Substitutions in a minibinder designed against EpsM

The target was the putative acetyltransferase EpsM.

Target sequence: MNKLIGVYGASGFGREVMPLVRKQYAHLNKEAFVFIDDADTINDLNGYKVITYKDFLERDTHNKYITIAIADSKIRQLLADKLIADDIQNIDVQADNATILDNVELGEGSIICHHTCLTSNIKVGKYFHANIYSYIAHDCIIGDYVTFAPRVSCNGNIHIHDHAYIGTGAIIKQGTPDKPLIIGNGAVVGMGAVVTKDVPAGAVVVGNPAKPLVKK

Starting minibinder sequence: SEDFFKSLSAEEKEDFKNLALSLLHRASDEAFQFFELSGSDNEDAAEAFIDFIEARDEILEILEEIFSN

The two are predicted to dock like this:
């Protein structure tokens, strides 16, 4: 075996990502693909072995690659740093029907799922997740470790800072070239929210129009 | 305690870190799923999610400190 490909995370999302990886590397035998989970209570998931990260490193294969299928951006970042420290290469994962148009830059370690569209003049940082049916329109700047849940509508001239989470079916109103709409670092946009104004760093916003949650 | 972690070998520290991260990942998946399933108008679920995020950040800070020493 000249390549070993790990999907880090044996959760529901990891199980969704494995078929994308298998198709992207269809020339490899099934044994080239494993899940990585260090709290190992099962050894087989959807017909793939589940091994610890230590066992992955100990495999007698020099060409080792990992995609981090973990939605929590802070855990994803810590694991990404561990890959660098252990000299393990990350891979970019992209569904075959994802559409990427002109002048799109994607940082390393992305997972771009089925039925997504990144249109034009877009810059995306590292370890970005775009789950199924999500899109990014023109002139957007997306930071590192940003997570889109399914069916996110990211319209034009929007800036999303590092570690932001955009919930299922959220809609973000377009900005303008001289005043883009800003979603701040680590902000959380709830399921189905309609964002019409900037979201402060660390804020959790919900509803239509989206408003910050205030703890009672 | 700090003394306990100082007594661990490099391999034992790495094993502990990997296990802790896997457990935290599972807890985080459950927290995000709970938040998504509860809907955007459930203030109690949103407050619980905020509390989880704060605890997760604190745990990650502790893990990073242990492994930087």
């Amino acid at each position: 075996m000249n390549k070993l490909i790990g999907v880090y995370g044996a959760s529901g999302f990891g199980r969704e990502v494995m078929p994308l990886v298998r198709k992207q590397y269809a020339h490899l035998n099934k044994e080239a693909f494993v899940f990585i989970d260090d709290a190992d209570t099962i050894n087989d998931l959807n017909g793939y072995k589940v091994i610890t990260y230590k066992d992955f490193l100990e495999r007698d294969t020099h060409n080792k690659y990992i995609t981090i299928a973990i939605a929590d951006s802070k855990i994803r970042q810590l694991l990404a740093d561990k890959l660098i420290a252990d000299d393990i290469q990350n891979i970019d994962v992209q569904a075959d029907n994802a559409t990427i148009l002109d002048n799109v830059e994607l940082g390393e370690g992305s997972i771009i799922c089925h039925h997504t569209c990144l249109t034009s003049n877009i810059k995306v940082g590292k370890y970005f997740h775009a789950n199924i049916y999500s899109y990014i329109a023109h002139d957007c700047i997306i930071g590192d470790y940003v997570t889109f849940a399914p069916r996110v509508s990211c319209n034009g001239n929007i800036h999303i800072h590092d570690h932001a989470y955009i919930g299922t079916g959220a809609i973000i109103k377009q900005g303008t070239p001289d005043k883009p709409l800003i979603i701040g670092n680590g902000a959380v946009v709830g399921m189905g929210a309609v964002v019409t104004k900037d979201v402060p760093a660390g804020a959790v916003v919900v509803g239509n129009p989206a408003k910050p949650l205030v703890k009672k | 305690s700090e003394d306990f972690f100082k007594s661990l070998s490099a391999e034992e520290k790495e094993d502990f870190k990997n296990l802790a991260l896997s457990l935290l990942h599972r807890a985080s998946d459950e927290a995000f799923q709970f938040f998504e399933l509860s809907g955007s108008d459930n203030e109690d679920a949103a407050e619980a999610f905020i509390d989880f995020i704060e605890a997760r950040d604190e745990i990650l800070e502790i893990l990073e400190e242990i492994f930087s020493n």

All structures and binding outcomes described here were predicted by computer, and none was measured in an experiment.

The first candidate carried the binder substitution S22N and came out behind the starting design in the prediction. In the second helix, S22 had hydrogen-bonded to target D37 and the backbone of target A39 while resting against target D38 and A39. Asparagine kept the contacts with D37 and D38 but lost A39, suggesting that the shorter serine fitted this loop better. The starting design remained the current lead.

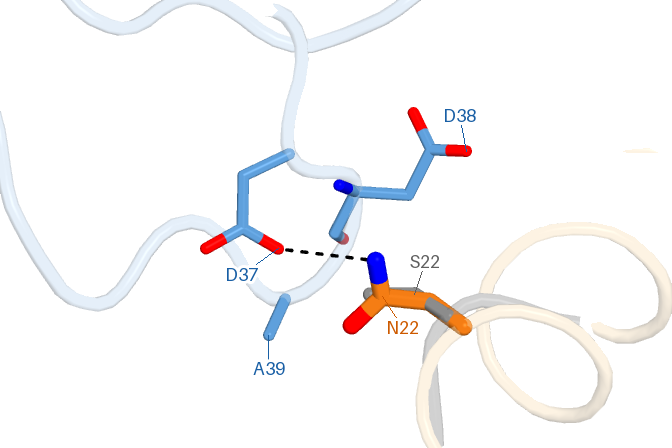
S22N is shown beside target D37, D38 and A39, with the old side chain in gray, the new one in orange and target residues in blue. Dashes in these pictures mark polar contacts in a single prediction; the description keeps to bonds found in a majority of the models.

With E11D, predicted binding was essentially unchanged. Early in the second helix, E11 had formed a salt bridge with target K54, which the shorter aspartate did not maintain. A new salt bridge between binder E14 and target K82 may have offset the loss. The substitution was not kept.

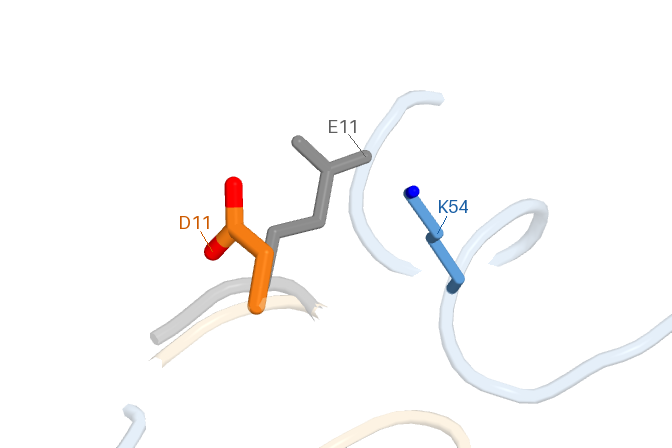
E11D is shown with target K54.

Next came A46H, in the third helix, and predicted affinity rose. Alanine had touched only target L213, whereas histidine lay against both V206 and L213 of the target. A side chain larger than alanine probably filled the space beside these loop residues better. Elsewhere, binder E14 paired with target K82, and binder N18 met target Y53. This candidate became the current lead.

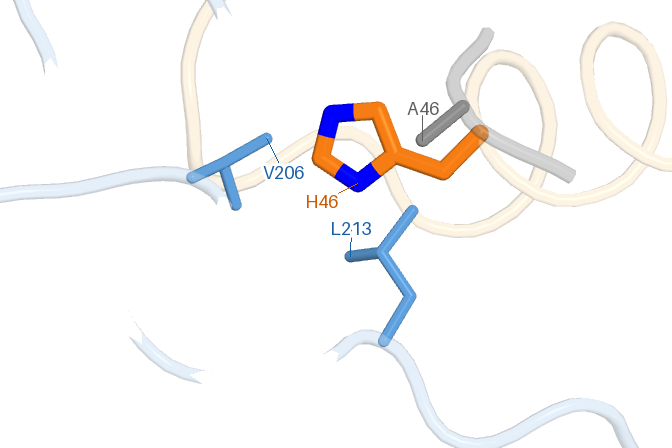
A46H is shown with target V206 and L213.

D15Q left predicted binding about where it was. The aspartate, in the second helix, had only grazed target K54, and glutamine settled against it. Closer contact may have been balanced by the removal of a negative charge near the lysine. The current lead kept D15.

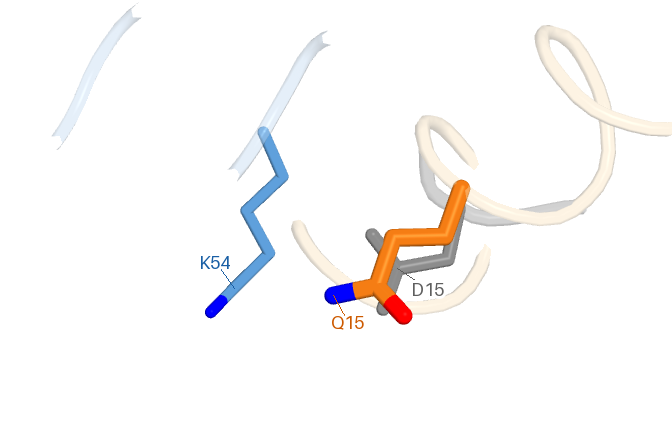
D15Q is shown with target K54.

When F35W was tried, predicted affinity fell sharply. From the second helix, F35 had covered a nonpolar patch formed by target V188, G190, V204 and V206. Tryptophan touched the same residues, so those contacts did not explain the drop. Its larger ring may have shifted the helix, since binder E36 lost its hydrogen bond to the backbone of target T168 and binder N18 parted from target Y53. Phenylalanine stayed.

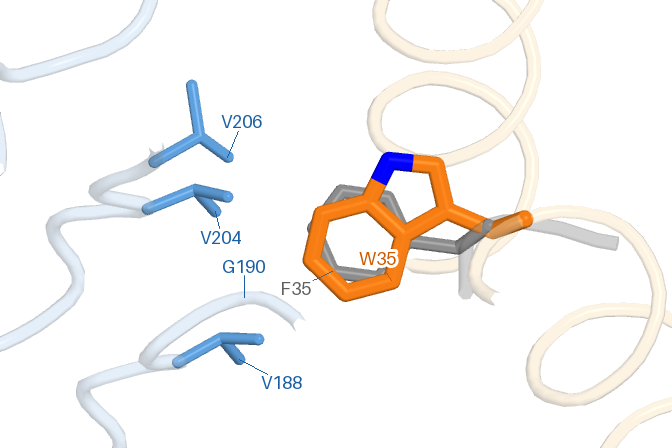
F35W is shown with target V188, G190, V204 and V206.

A candidate combining E47D, F49T and I50T in the third helix came out far behind the current lead in the prediction. Binder F49 had leaned on target V188, but threonine found no lasting partner. At position 50, threonine kept target K215 and lost target L213, while position 47 made only glancing contact before and after. The loss of hydrophobic surface was a plausible cause, although no single substitution could be blamed. All three were discarded.

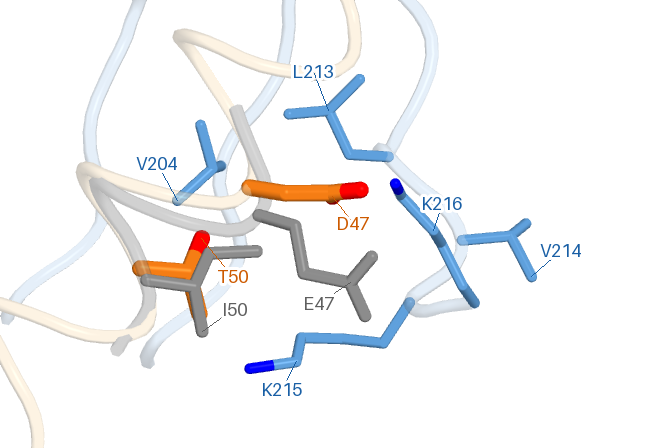
I50T and E47D are shown with target V204, L213, V214, K215 and K216.

N18Q, L21D and E36L were made together in the second helix, and predicted binding was greatly reduced. Binder N18 had touched target D38 and Y53 and hydrogen-bonded to target K82, and binder L21 had rested on target L78. Binder E36 had hydrogen-bonded to target Y165 and T168 and lain against target M191. The candidate could not be placed reliably on the target, so its new contacts were unknown. Putting a charge beside a leucine or removing the glutamate's hydrogen bonds could each have been costly. None of the substitutions was carried forward.

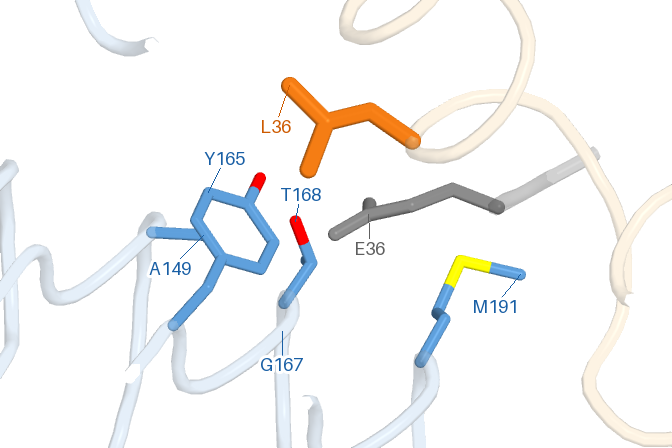
E36L is shown with target A149, Y165, G167, T168 and M191.

The substitution D29H lowered predicted affinity. In the second helix, D29 had hydrogen-bonded to target S11. Histidine made no stable contact, and binder S40, in a loop, also lost touch with target V206. The bulkier ring perhaps fitted less well beside this serine than a small carboxylate did. The current lead retained D29.

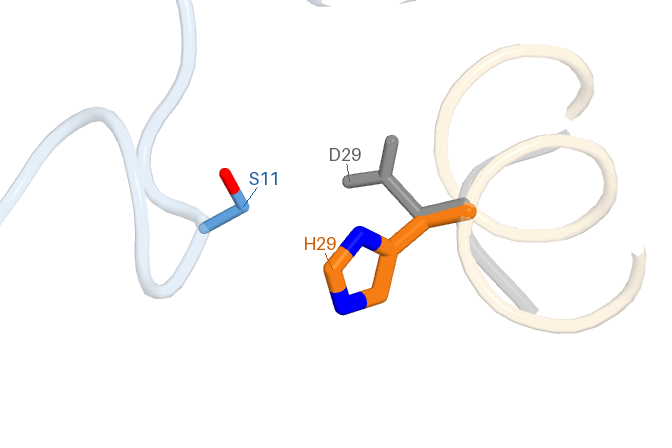
D29H is shown with target S11.

D51F, in the third helix, made no appreciable difference to predicted binding. The aspartate's salt bridge to target K215 disappeared, and phenylalanine gained no steady contact in return. That bridge therefore seemed to contribute little. The candidate was set aside.

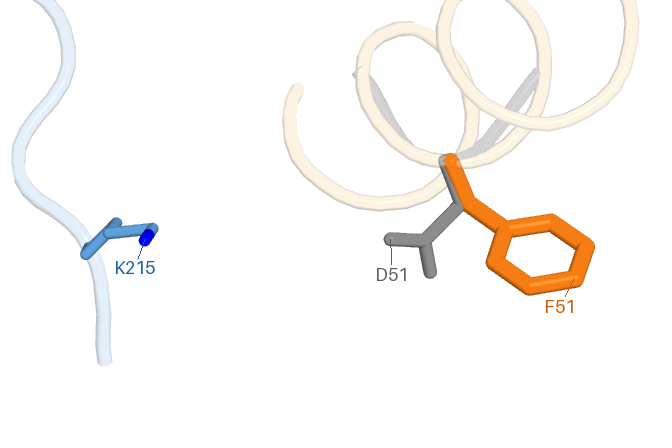
D51F is shown with target K215.

With N18V, H25S and F32R, all in the second helix, the next candidate came out ahead in the prediction. Binder V18 sat against target D38 and K82, giving up the asparagine's hydrogen bond to K82 and its contact with target Y53. Binder S25 still touched target I70, and binder R32 still touched target Y165. Nearby, binder D15 gained a salt bridge to target K54, and binder L21 reached target I75, although hydrogen bonds from binder D29 to target S11 and from binder E36 to the backbone of target T168 were lost. The helix may have seated itself more favorably, but the credit could not be divided among the substitutions. All three passed into the new current lead.

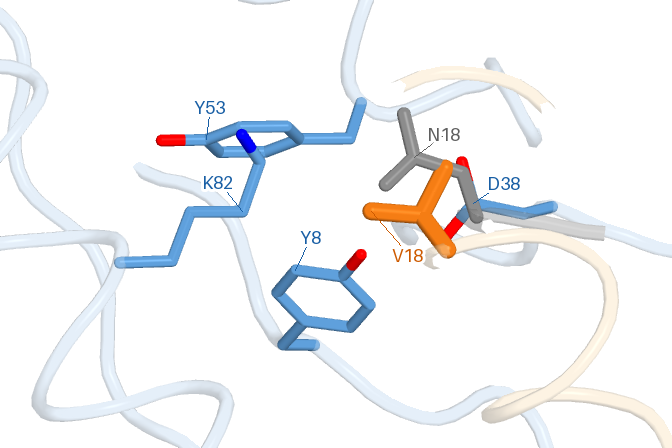
N18V is shown with target Y8, D38, Y53 and K82.

F35L reduced predicted binding. In the current lead, phenylalanine lay across target G190, V204 and V206, whereas leucine merely brushed target V188. Binder E36 also lost its packing against target Y165, while binder R32 gained contact with target A71. Taken with the tryptophan result, this suggested that the patch required a particular size and shape as well as hydrophobicity. F35 was retained.

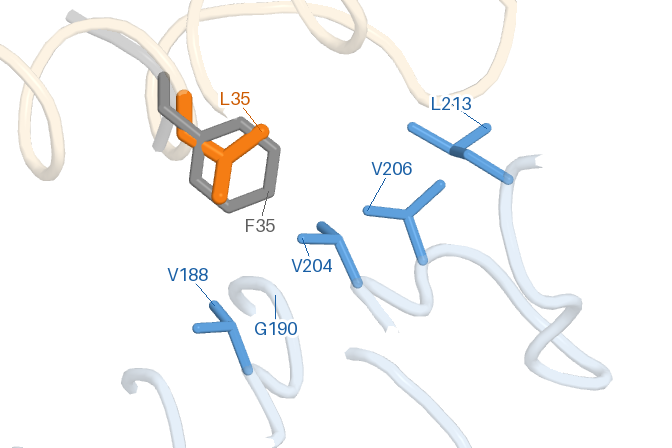
F35L is shown with target V188, G190, V204, V206 and L213.

After the substitution K17Y, predicted affinity rose. The lysine, in the second helix, had no consistent partner, but tyrosine rested against target K82. An aromatic ring can lie along the hydrocarbon part of a lysine, and removing a positive charge near K82 may also have helped. Farther away, binder E47 gained packing against target K216. This candidate took over as the current lead.

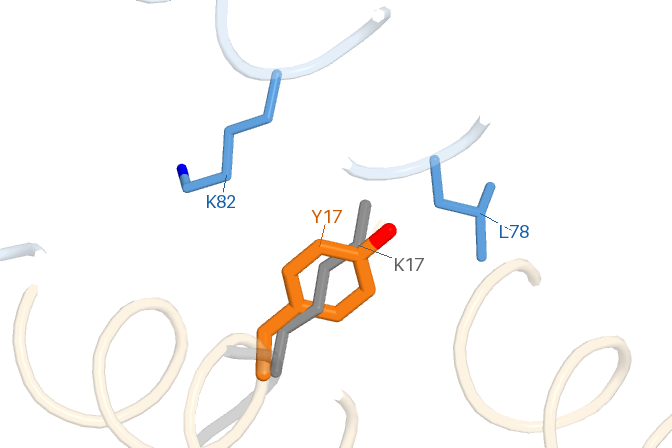
K17Y is shown with target L78 and K82.

The combination of E11Q, R26P and F35S brought a steep fall in predicted affinity. Binder E11 had formed a salt bridge with target K54. Binder R26 had formed one with target D40 and hydrogen-bonded to the backbone of target A39, and binder F35 had covered the nonpolar patch. None of the replacements held a steady contact, and binder L19 and S22 also lost interactions with target A39. Proline probably disturbed the second helix, and serine was probably too small and polar for the patch, but these effects were not separated. The candidate was dropped.

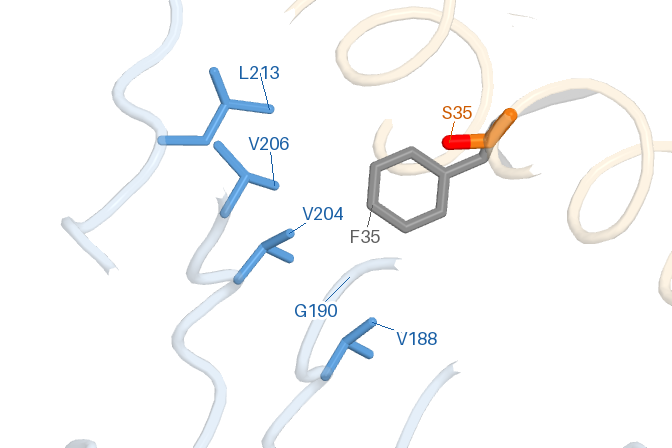
F35S is shown with target V188, G190, V204, V206 and L213.

E47Q came out about level with the current lead in the prediction. In the third helix, E47 had lain against target K216 and hydrogen-bonded to its backbone. Glutamine only skimmed target V214, K215 and K216, and the salt bridge from binder D51 to target K215 was lost too. Polar contacts with this end of the target again appeared dispensable. The substitution was not adopted.

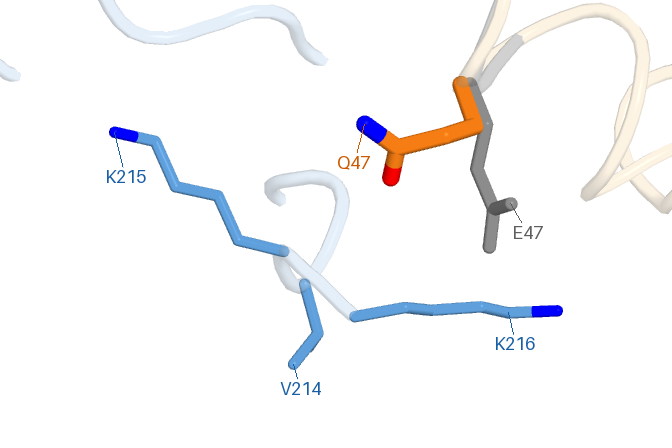
E47Q is shown with target V214, K215 and K216.

For D3E, predicted affinity held roughly steady. Neither side chain engaged the target from this position in the first helix, and the charge was the same, so little effect was to be expected. D3 stayed.

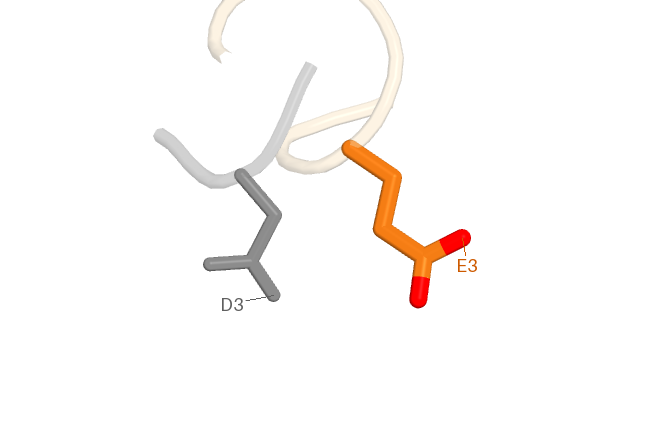
D3E is shown with no target residue near enough to be drawn.

H46N left predicted binding effectively unchanged. From the third helix, asparagine kept the contact with target L213 but lost target V206. Binder E36 and E47 also lost packing against target Y165 and K216, respectively. Reaching V206 was thus unlikely to be the whole reason for the earlier gain over alanine, and a moderately larger side chain beside L213 may have been enough. The current lead kept histidine.

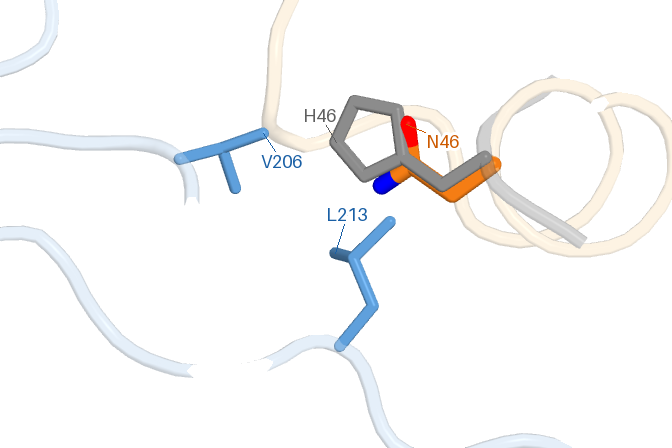
H46N is shown with target V206 and L213.

The best design overall carried K17Y, N18V, H25S, F32R and A46H. It came out far ahead of the starting design in the prediction, and its interface was modelled with confidence.

Final minibinder sequence: SEDFFKSLSAEEKEDFYVLALSLLSRASDEARQFFELSGSDNEDAHEAFIDFIEARDEILEILEEIFSN

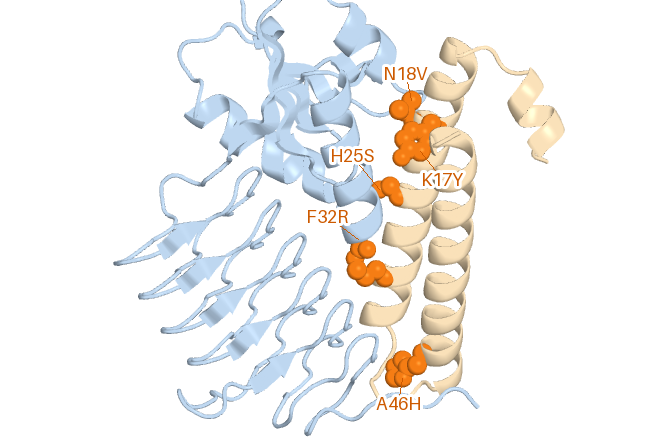
The whole final complex is shown with the target in pale blue, the binder in pale orange and the side chains that differ from the start as orange spheres.

Against EpsM, the predictions favored an interface carried by the binder's second and third helices. The clearest preference was for phenylalanine at binder position 35, over target G190, V204 and V206. They also favored serine at 22 beside the target's D37 to A39 loop, tyrosine at 17 against target K82, aspartate over histidine at 29, and something larger than alanine at 46 beside target L213. Binder V18, S25 and R32 were favored as a set. The binder's hydrophobic L21, F49 and I50 and charged R26 and E36 looked worth preserving, although each was changed only alongside other residues.

The predictions argued against a larger or smaller side chain at binder position 35 and, less directly, against proline within the second helix or polar replacements at hydrophobic contacts. They were largely indifferent to the single substitutions tried at binder positions 3, 11, 15, 47 and 51, suggesting that a close fit mattered more than any one salt bridge to target K54 or K215.